# Design review: a minibinder for a DUF3347 domain-containing protein

The target was a DUF3347 domain-containing protein from Sphingobacteriales.

Target sequence: MKRYFITAAVAAMFMAAACNQPASKSTEETTTTDTTAVAANATDPDKNNVSEVLASYIALKNDLVKSDAAASQKSATKLQQELIEVKGCSEAATLAGDIAATDKIADQRKAFLTLSKDVITLAKGIKTGKPSFVAFCPMANEGKGGYWLSEAKEIKNPYYGDDMLECGEVKEELK

Starting binder: DEEDRRYLLSMEEYEEKMREYGMGNALRRFQRVRRRAQGGDRRAQRLFERIERRLLRFLYEEYKRQNQ

No binding measurements were used here; every structure and outcome is a prediction.

## The helices along the target's Asp162–Gly168 loop

Trial 1 introduced R32P/L47P, and the variant's predicted hold on the target was far looser than that of the parent, the best design so far. In the binder, Arg32 on helix 3 had formed a salt bridge with target Glu166, while Leu47 on helix 4 had only grazed target Asp162 and Asp163. No reliable pose emerged, plausibly because proline, which lacks a backbone amide hydrogen, disrupted both helices. The starting design remained the parent.

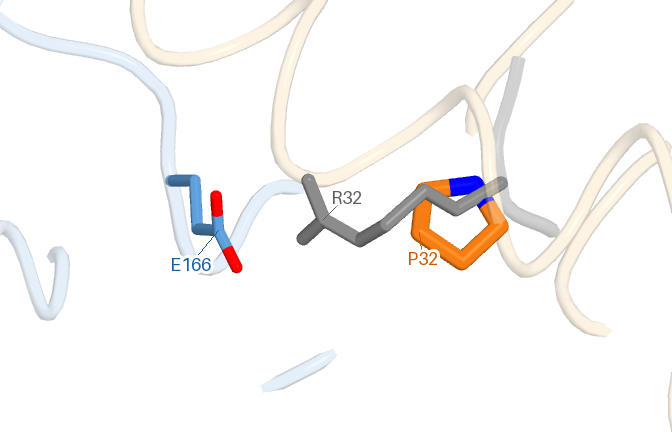
R32P near target Glu166, overlaid on the parent's pose, with the old side chain gray, the new one orange and target residues blue. These views use one predicted model apiece and draw its polar contacts as dashes; the discussion ignores those that don't recur across predictions.

In trial 2, L47Y/I51V appeared in the model to leave the binder much worse at binding. Binder Ile51 had packed against target Met164, one helical turn from Leu47. Valine may have reached that methionine less well, or tyrosine may have crowded target Asp162 and Asp163, but the variant's placement was too uncertain to tell. Both mutations were dropped.

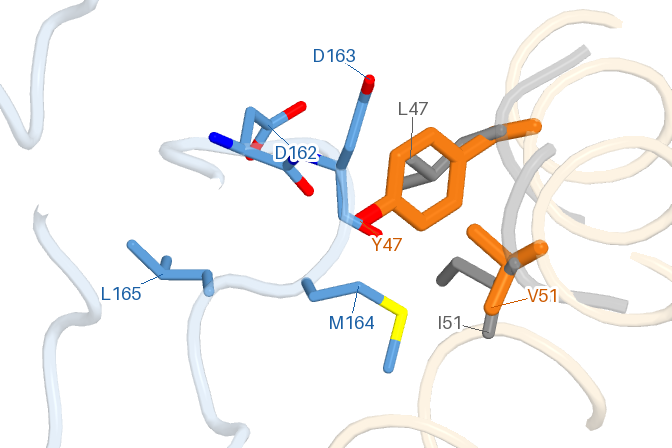
L47Y/I51V on the parent's pose, beside target Asp162, Asp163 and Met164.

The L8R/N25H/E62Q mutations of trial 3 reduced predicted affinity. Binder Asn25 had hydrogen-bonded to the backbone of target Gly168; histidine instead rested against target Ile155 and Glu166. On helix 4, the new Gln62 bonded to the backbone of target Gly143, and binder Arg65 to those of target Glu142 and Gly143. Binder position 8 made no lasting contact either way.

Elsewhere, binder Met23 lost target Cys167, and binder Leu55 moved from target Met164 to Met139. The added hydrogen bonds apparently did not repay the losses, and the parent was kept.

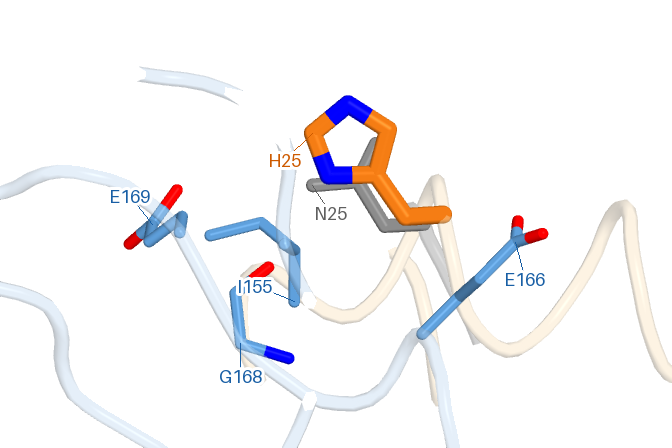
N25H with target Ile155, Glu166, Gly168 and Glu169.

With Y21N/N25Y/R29I included, the binder of trial 4 was expected to fall far short of the parent. Binder Arg29 had formed a salt bridge and a backbone hydrogen bond with target Asp162 while lying against target Leu165 and Glu166. Isoleucine could supply neither polar contact. The variant also replaced the bonding amide of Asn25 with a large ring and shortened Tyr21, which had brushed target Pro138 from helix 2. It had no dependable pose and was discarded.

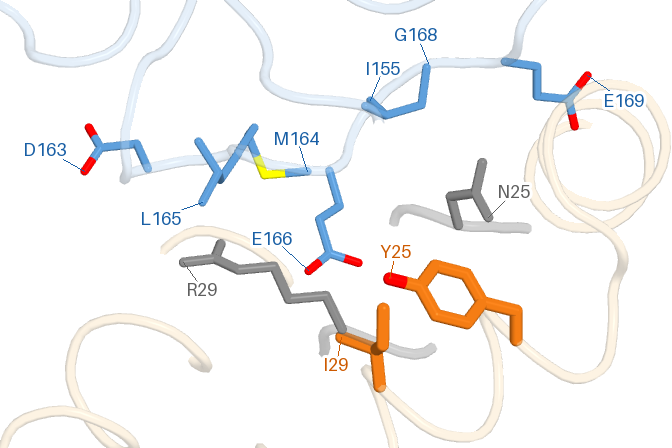
R29I and N25Y on the parent's pose, near target Ile155, Leu165, Glu166 and Gly168.

## Helix 4 and the surface around target Met139 and Asp163

In trial 5, L55V/F58T yielded a binder predicted to grip far less firmly than the parent. Binder Leu55 had covered target Met164, and Phe58 had lain on target Pro138 and Met139. Both replacements were smaller and β-branched, so lost hydrophobic packing and a less stable helix were reasonable explanations, though no trustworthy pose confirmed them. Neither was kept.

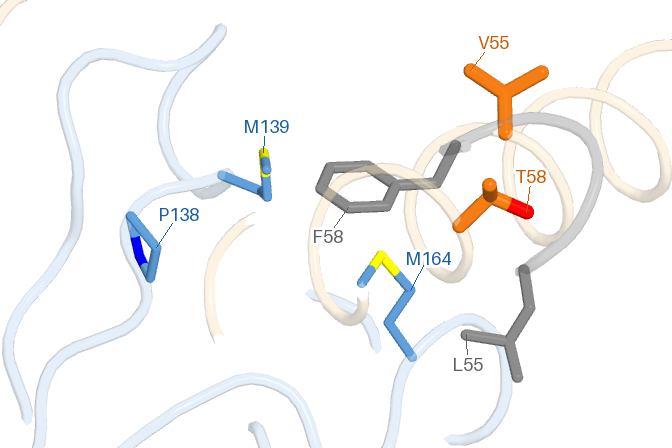
L55V/F58T with target Pro138, Met139 and Met164.

Judged against the parent, the R29G/R50W variant of trial 6 had a much looser modelled hold and was rejected. It removed the salt bridges from binder Arg29 to target Asp162 and from binder Arg50 to target Asp163. Glycine also offered no side chain for packing and may have loosened helix 3. Without a credible pose, these effects could not be separated.

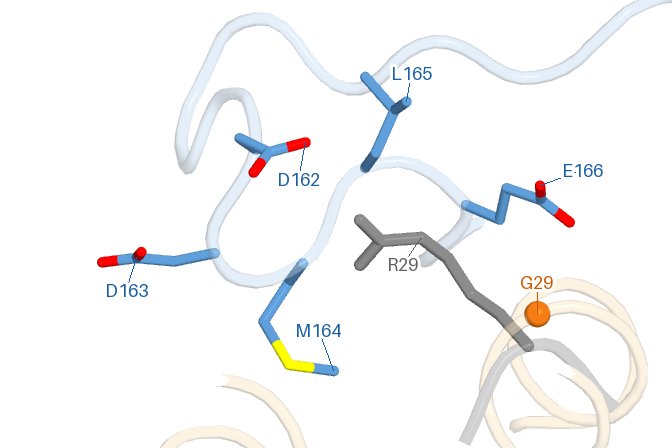
R29G on the parent's pose, facing target Asp162 through Glu166.

Trial 7, R29K/R50Q/F58W, seemed to leave the binder far poorer at binding in the model, with no settled pose. Lysine preserved the charge facing target Asp162, glutamine removed the charge facing target Asp163, and tryptophan enlarged the ring that had covered target Pro138 and Met139. Reach and shape may have mattered more than broad chemical similarity. The parent stayed.

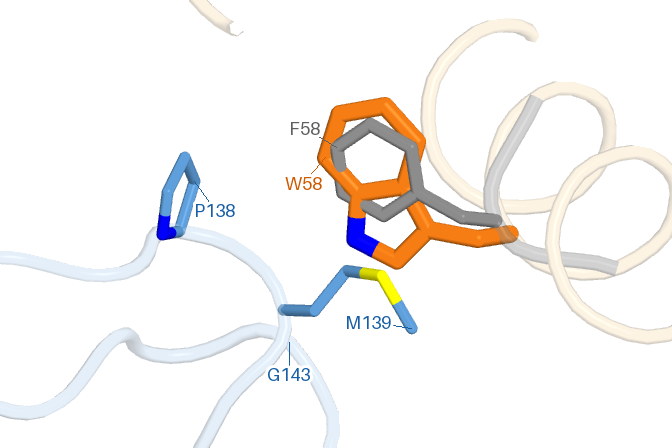
F58W on the parent's pose, with target Pro138, Met139 and Gly143.

The N25H/R54K/E62M mutations of trial 8 sharply reduced predicted affinity and were not retained. Binder Arg54 had stretched across target Met139, Tyr160 and Met164 while pairing with Asp163; lysine kept the charge on a shorter chain. Binder Glu62 had had no steady partner. The variant could not be placed reliably, and although N25H had also featured in trial 3, neither trial isolated it.

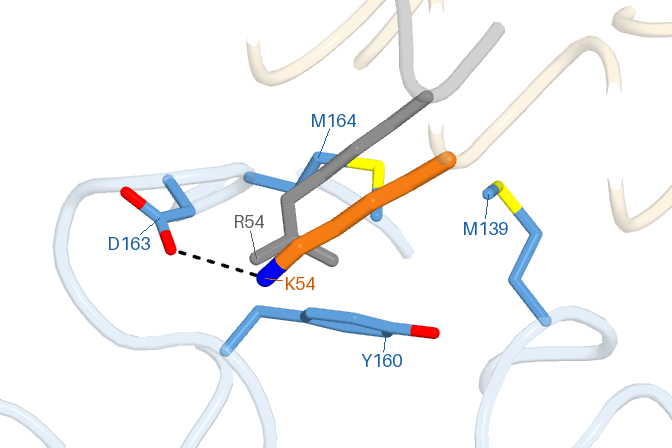
R54K among target Met139, Tyr160, Asp163 and Met164.

## The turn into helix 3

With G24Y/N25H in place, trial 9 was predicted to trail the parent by a wide margin, and it was set aside. Binder Gly24 had lightly touched target Glu169, beside the bond from binder Asn25 to target Gly168. No convincing pose was found. Two adjacent rings may have kept the start of the helix from approaching the target backbone.

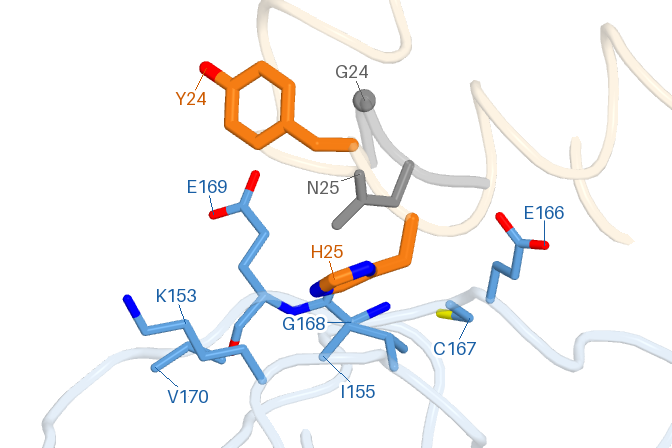
G24Y/N25H on the parent's pose, near target Ile155, Glu166, Gly168 and Glu169.

In trial 10, G22K/R29Y gave a binder with a much weaker computed grip and no well-defined pose. Binder Gly22 had skimmed target Pro138 and Glu169 from the loop before helix 3, where lysine may have restricted the turn. Tyrosine at binder position 29 removed the salt bridge to target Asp162 and may have been too broad for the space by target Leu165 and Glu166. Both were dropped.

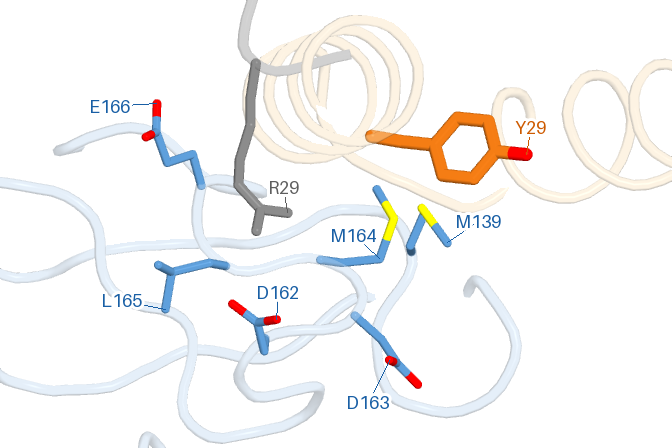
R29Y on the parent's pose, with target Met139 and Asp162 through Glu166.

## Packing around target Met164 and Cys167

Against the parent, the N25L/I51W/R54S variant of trial 11 had a far looser predicted hold and was discarded. Leucine could not reproduce the side-chain hydrogen bond to target Gly168, and tryptophan added bulk opposite target Met164. Serine was probably too short to replace the packing of binder Arg54 on target Met139 and Tyr160. The new contacts remained uncertain.

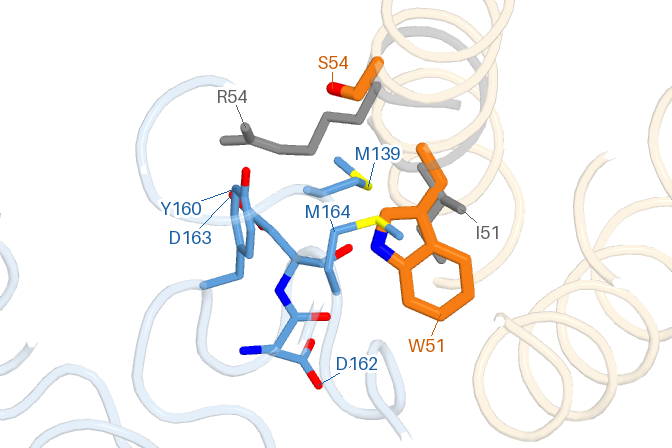
I51W and R54S on the parent's pose, facing target Met139, Tyr160, Asp163 and Met164.

In the model, the G22W/R50H/I51V mutations of trial 12 left the binder much worse at binding. They put a large ring in the loop near target Pro138, replaced an arginine paired with target Asp163 by a mostly neutral histidine, and shortened the side chain on target Met164. Any of these could have explained the lack of a reliable pose, and none was carried forward.

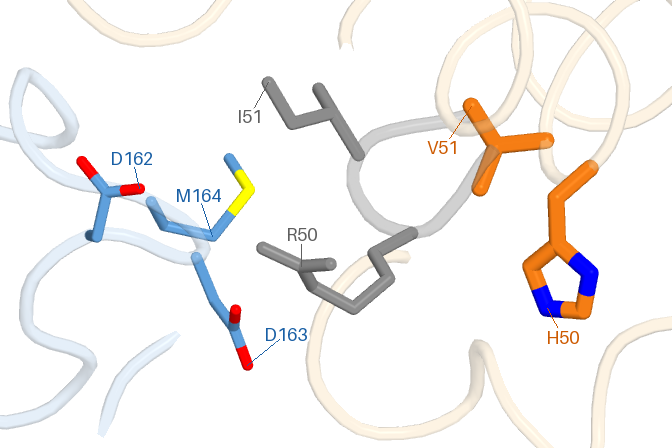
R50H and I51V on the parent's pose, beside target Asp162, Asp163 and Met164.

Trial 13's M23I/R32H/F58I mutations greatly lowered predicted affinity. Binder Met23 had nestled against target Pro138, Met139 and Cys167, sharing the first two with binder Phe58. Isoleucine kept both positions hydrophobic but perhaps fitted this patch less well than a flexible chain and a flat ring. Histidine was also unlikely to maintain the salt bridge to target Glu166. The variant had no clear placement and was rejected.

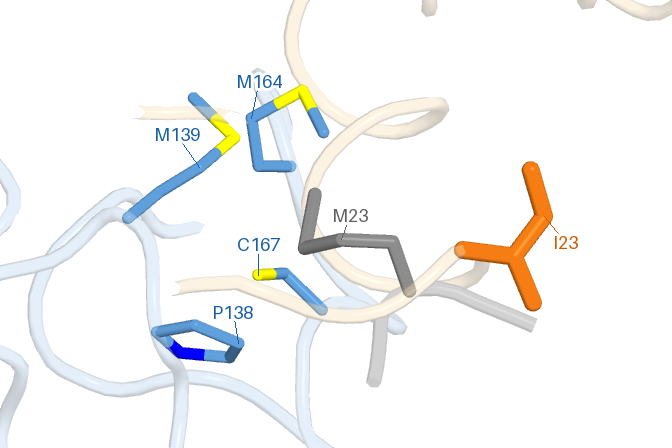
M23I on the parent's pose, with target Pro138, Met139, Met164 and Cys167.

Carrying R50Y/R54W/L55M, the binder of trial 14 was expected to underperform the parent badly. Both arginines paired with target Asp163 became aromatic, and the leucine on target Met164 became methionine. Bulky, uncharged rings may have suited this partly acidic surface poorly, though the pose was too doubtful to show it. The parent was unchanged.

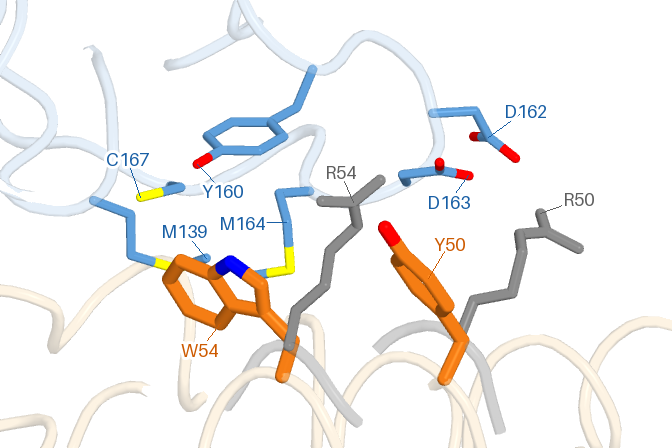
R50Y and R54W on the parent's pose, near target Met139, Tyr160, Asp163 and Met164.

In trial 15, M23Y/A26K/R29F produced a binder modelled to grip far less firmly, and it was not kept. Binder Ala26 had sat directly against target Cys167, leaving little apparent room for a long, charged lysine. The new rings at binder positions 23 and 29 may have added crowding near target Met139 and Glu166. No dependable complex was obtained.

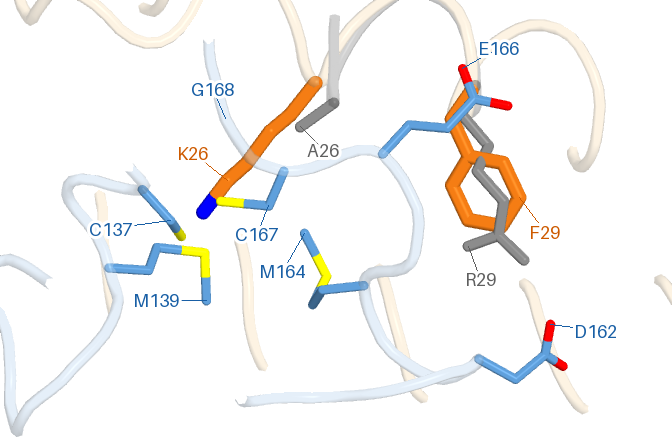
A26K and R29F on the parent's pose, with target Met139, Met164, Glu166 and Cys167.

## Helix 4 from target Asp163 to the Glu142–Lys144 loop

Judged against the parent, the I51M/E61L variant of trial 16 had a firmer predicted hold. Binder Met51 kept the packing on target Met164. Binder Glu61 had made no steady contact, whereas Leu61 rested on target Glu142. Binder Arg65 also gained a hydrogen bond to the backbone of target Gly143, while binder Leu55 lost target Met164.

Removing a negative charge near target Glu142 may have eased repulsion, and methionine may have adapted to target Met164 better than valine or tryptophan had. Neither mutation was tested alone, and the pair defined the new parent.

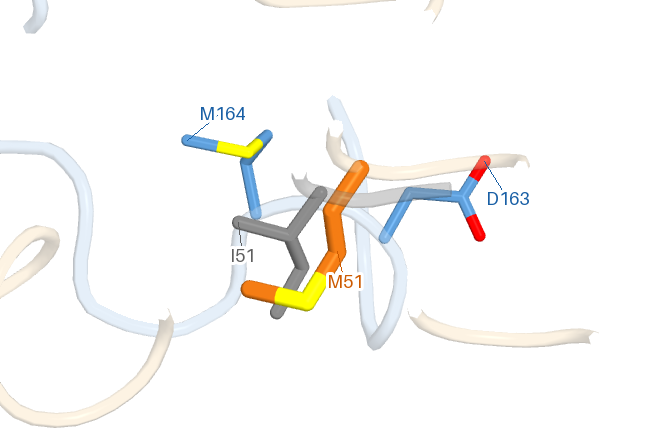
I51M with target Asp163 and Met164.

In trial 17, S10T/R29A/R54K appeared in the model to leave the binder far better at binding, and the variant became the parent. The pose shifted. Binder Ala29 gave up arginine's contacts with target Asp162, Leu165 and Glu166 and packed on target Met164 and Cys167. Binder Arg54 had touched target Tyr160 and Met164 and paired with Asp163; Lys54 instead lay on target Met139 and Glu142 and hydrogen-bonded to Tyr160. Binder position 10 still had no steady contact.

Binder Met23 moved from target Met139 and Cys167 to Phe136 and Glu169. The backbone of binder Gly24 bonded to target Glu169, while binder Ala26 lost a backbone bond to target Glu166. Alanine, small yet more helix-favoring than glycine, may have let helix 3 settle differently. Credit could not be divided, however, and R54K had fared badly in different company in trial 8.

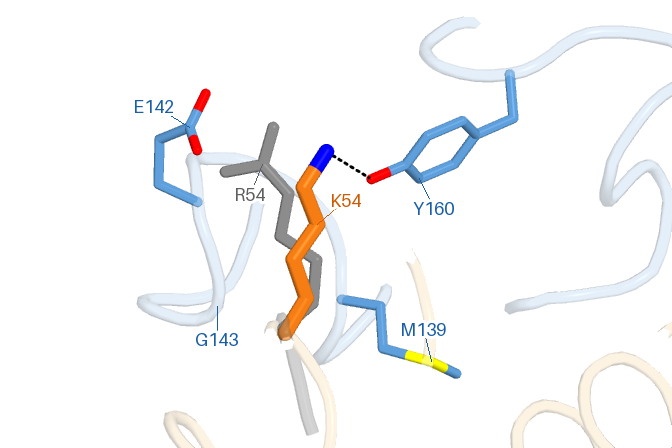
R54K with target Met139, Glu142, Gly143 and Tyr160, the old binder overlaid on the new pose.

The L47K/R57K mutations of trial 18 greatly reduced predicted affinity and were dropped. Binder Leu47 had by then packed on target Asp163, and binder Arg57 on target Gly143. Lys47 packed against target Asp162, adding a salt bridge and a bond to its backbone, while Lys57 found no steady partner.

The pose moved again. Binder Met23 left target Phe136 and Glu169 for Met139, and binder Gly24 lost its bond to target Glu169. Binder Asn25 and Ala26 gained packing on target Glu166 and Cys167, respectively. This partial reversal of trial 17 suggested that the new contacts were worth less than those they displaced.

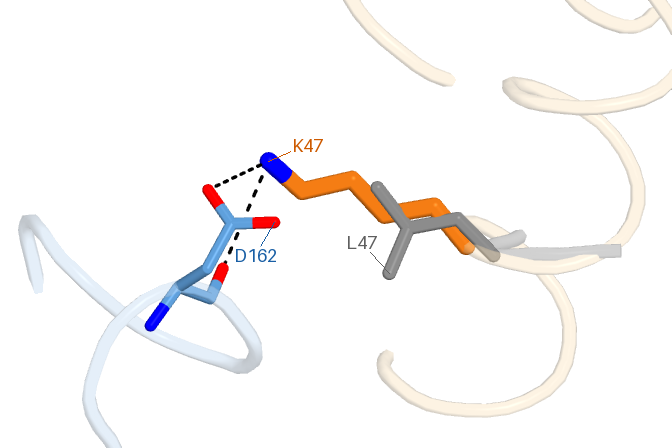
L47K with target Asp162, the old binder overlaid on the new pose.

## The interface as a whole

The best design came from trial 17 and carried S10T/R29A/I51M/R54K/E61L. It was predicted to bind far better than the starting design, with a confidently modelled interface.

Final binder: DEEDRRYLLTMEEYEEKMREYGMGNALRAFQRVRRRAQGGDRRAQRLFERMERKLLRFLYLEYKRQNQ

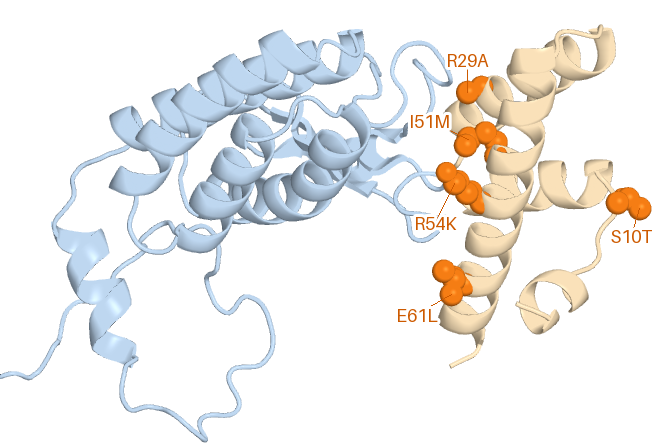
The final complex, with the target pale blue, the binder pale orange and side chains that differ from the start as orange spheres.

The predictions favored hydrophobic cover for target Phe136, Pro138, Met139, Tyr160 and Met164, supplied by flexible methionines at binder positions 23 and 51 together with Phe30, Leu55 and Phe58. On helix 3 they favored small residues. Binder Gly24, Asn25 and Ala26 offered their backbones to target Glu169, with Asn25 also bonding to target Gly168, and binder Ala29 fitted against target Met164 and Cys167.

Around this core, the favored design paired binder Arg32 with target Glu166 and binder Arg43 with target Asp163, while binder Lys54 bonded to target Tyr160. Binder Leu47, Arg57 and Leu61 packed on target Asp163, Gly143 and Lys144, respectively.

Because every trial combined mutations, preferences at single positions remained inferences. The predictions disfavored variants with proline in the contacting helices, bulky replacements at binder positions 22 to 26, rings at 29 or 54, or β-branched replacements at 23, 55 and 58. They favored preserving the contacts with target Phe136 and Glu169 over securing a salt bridge to target Asp162.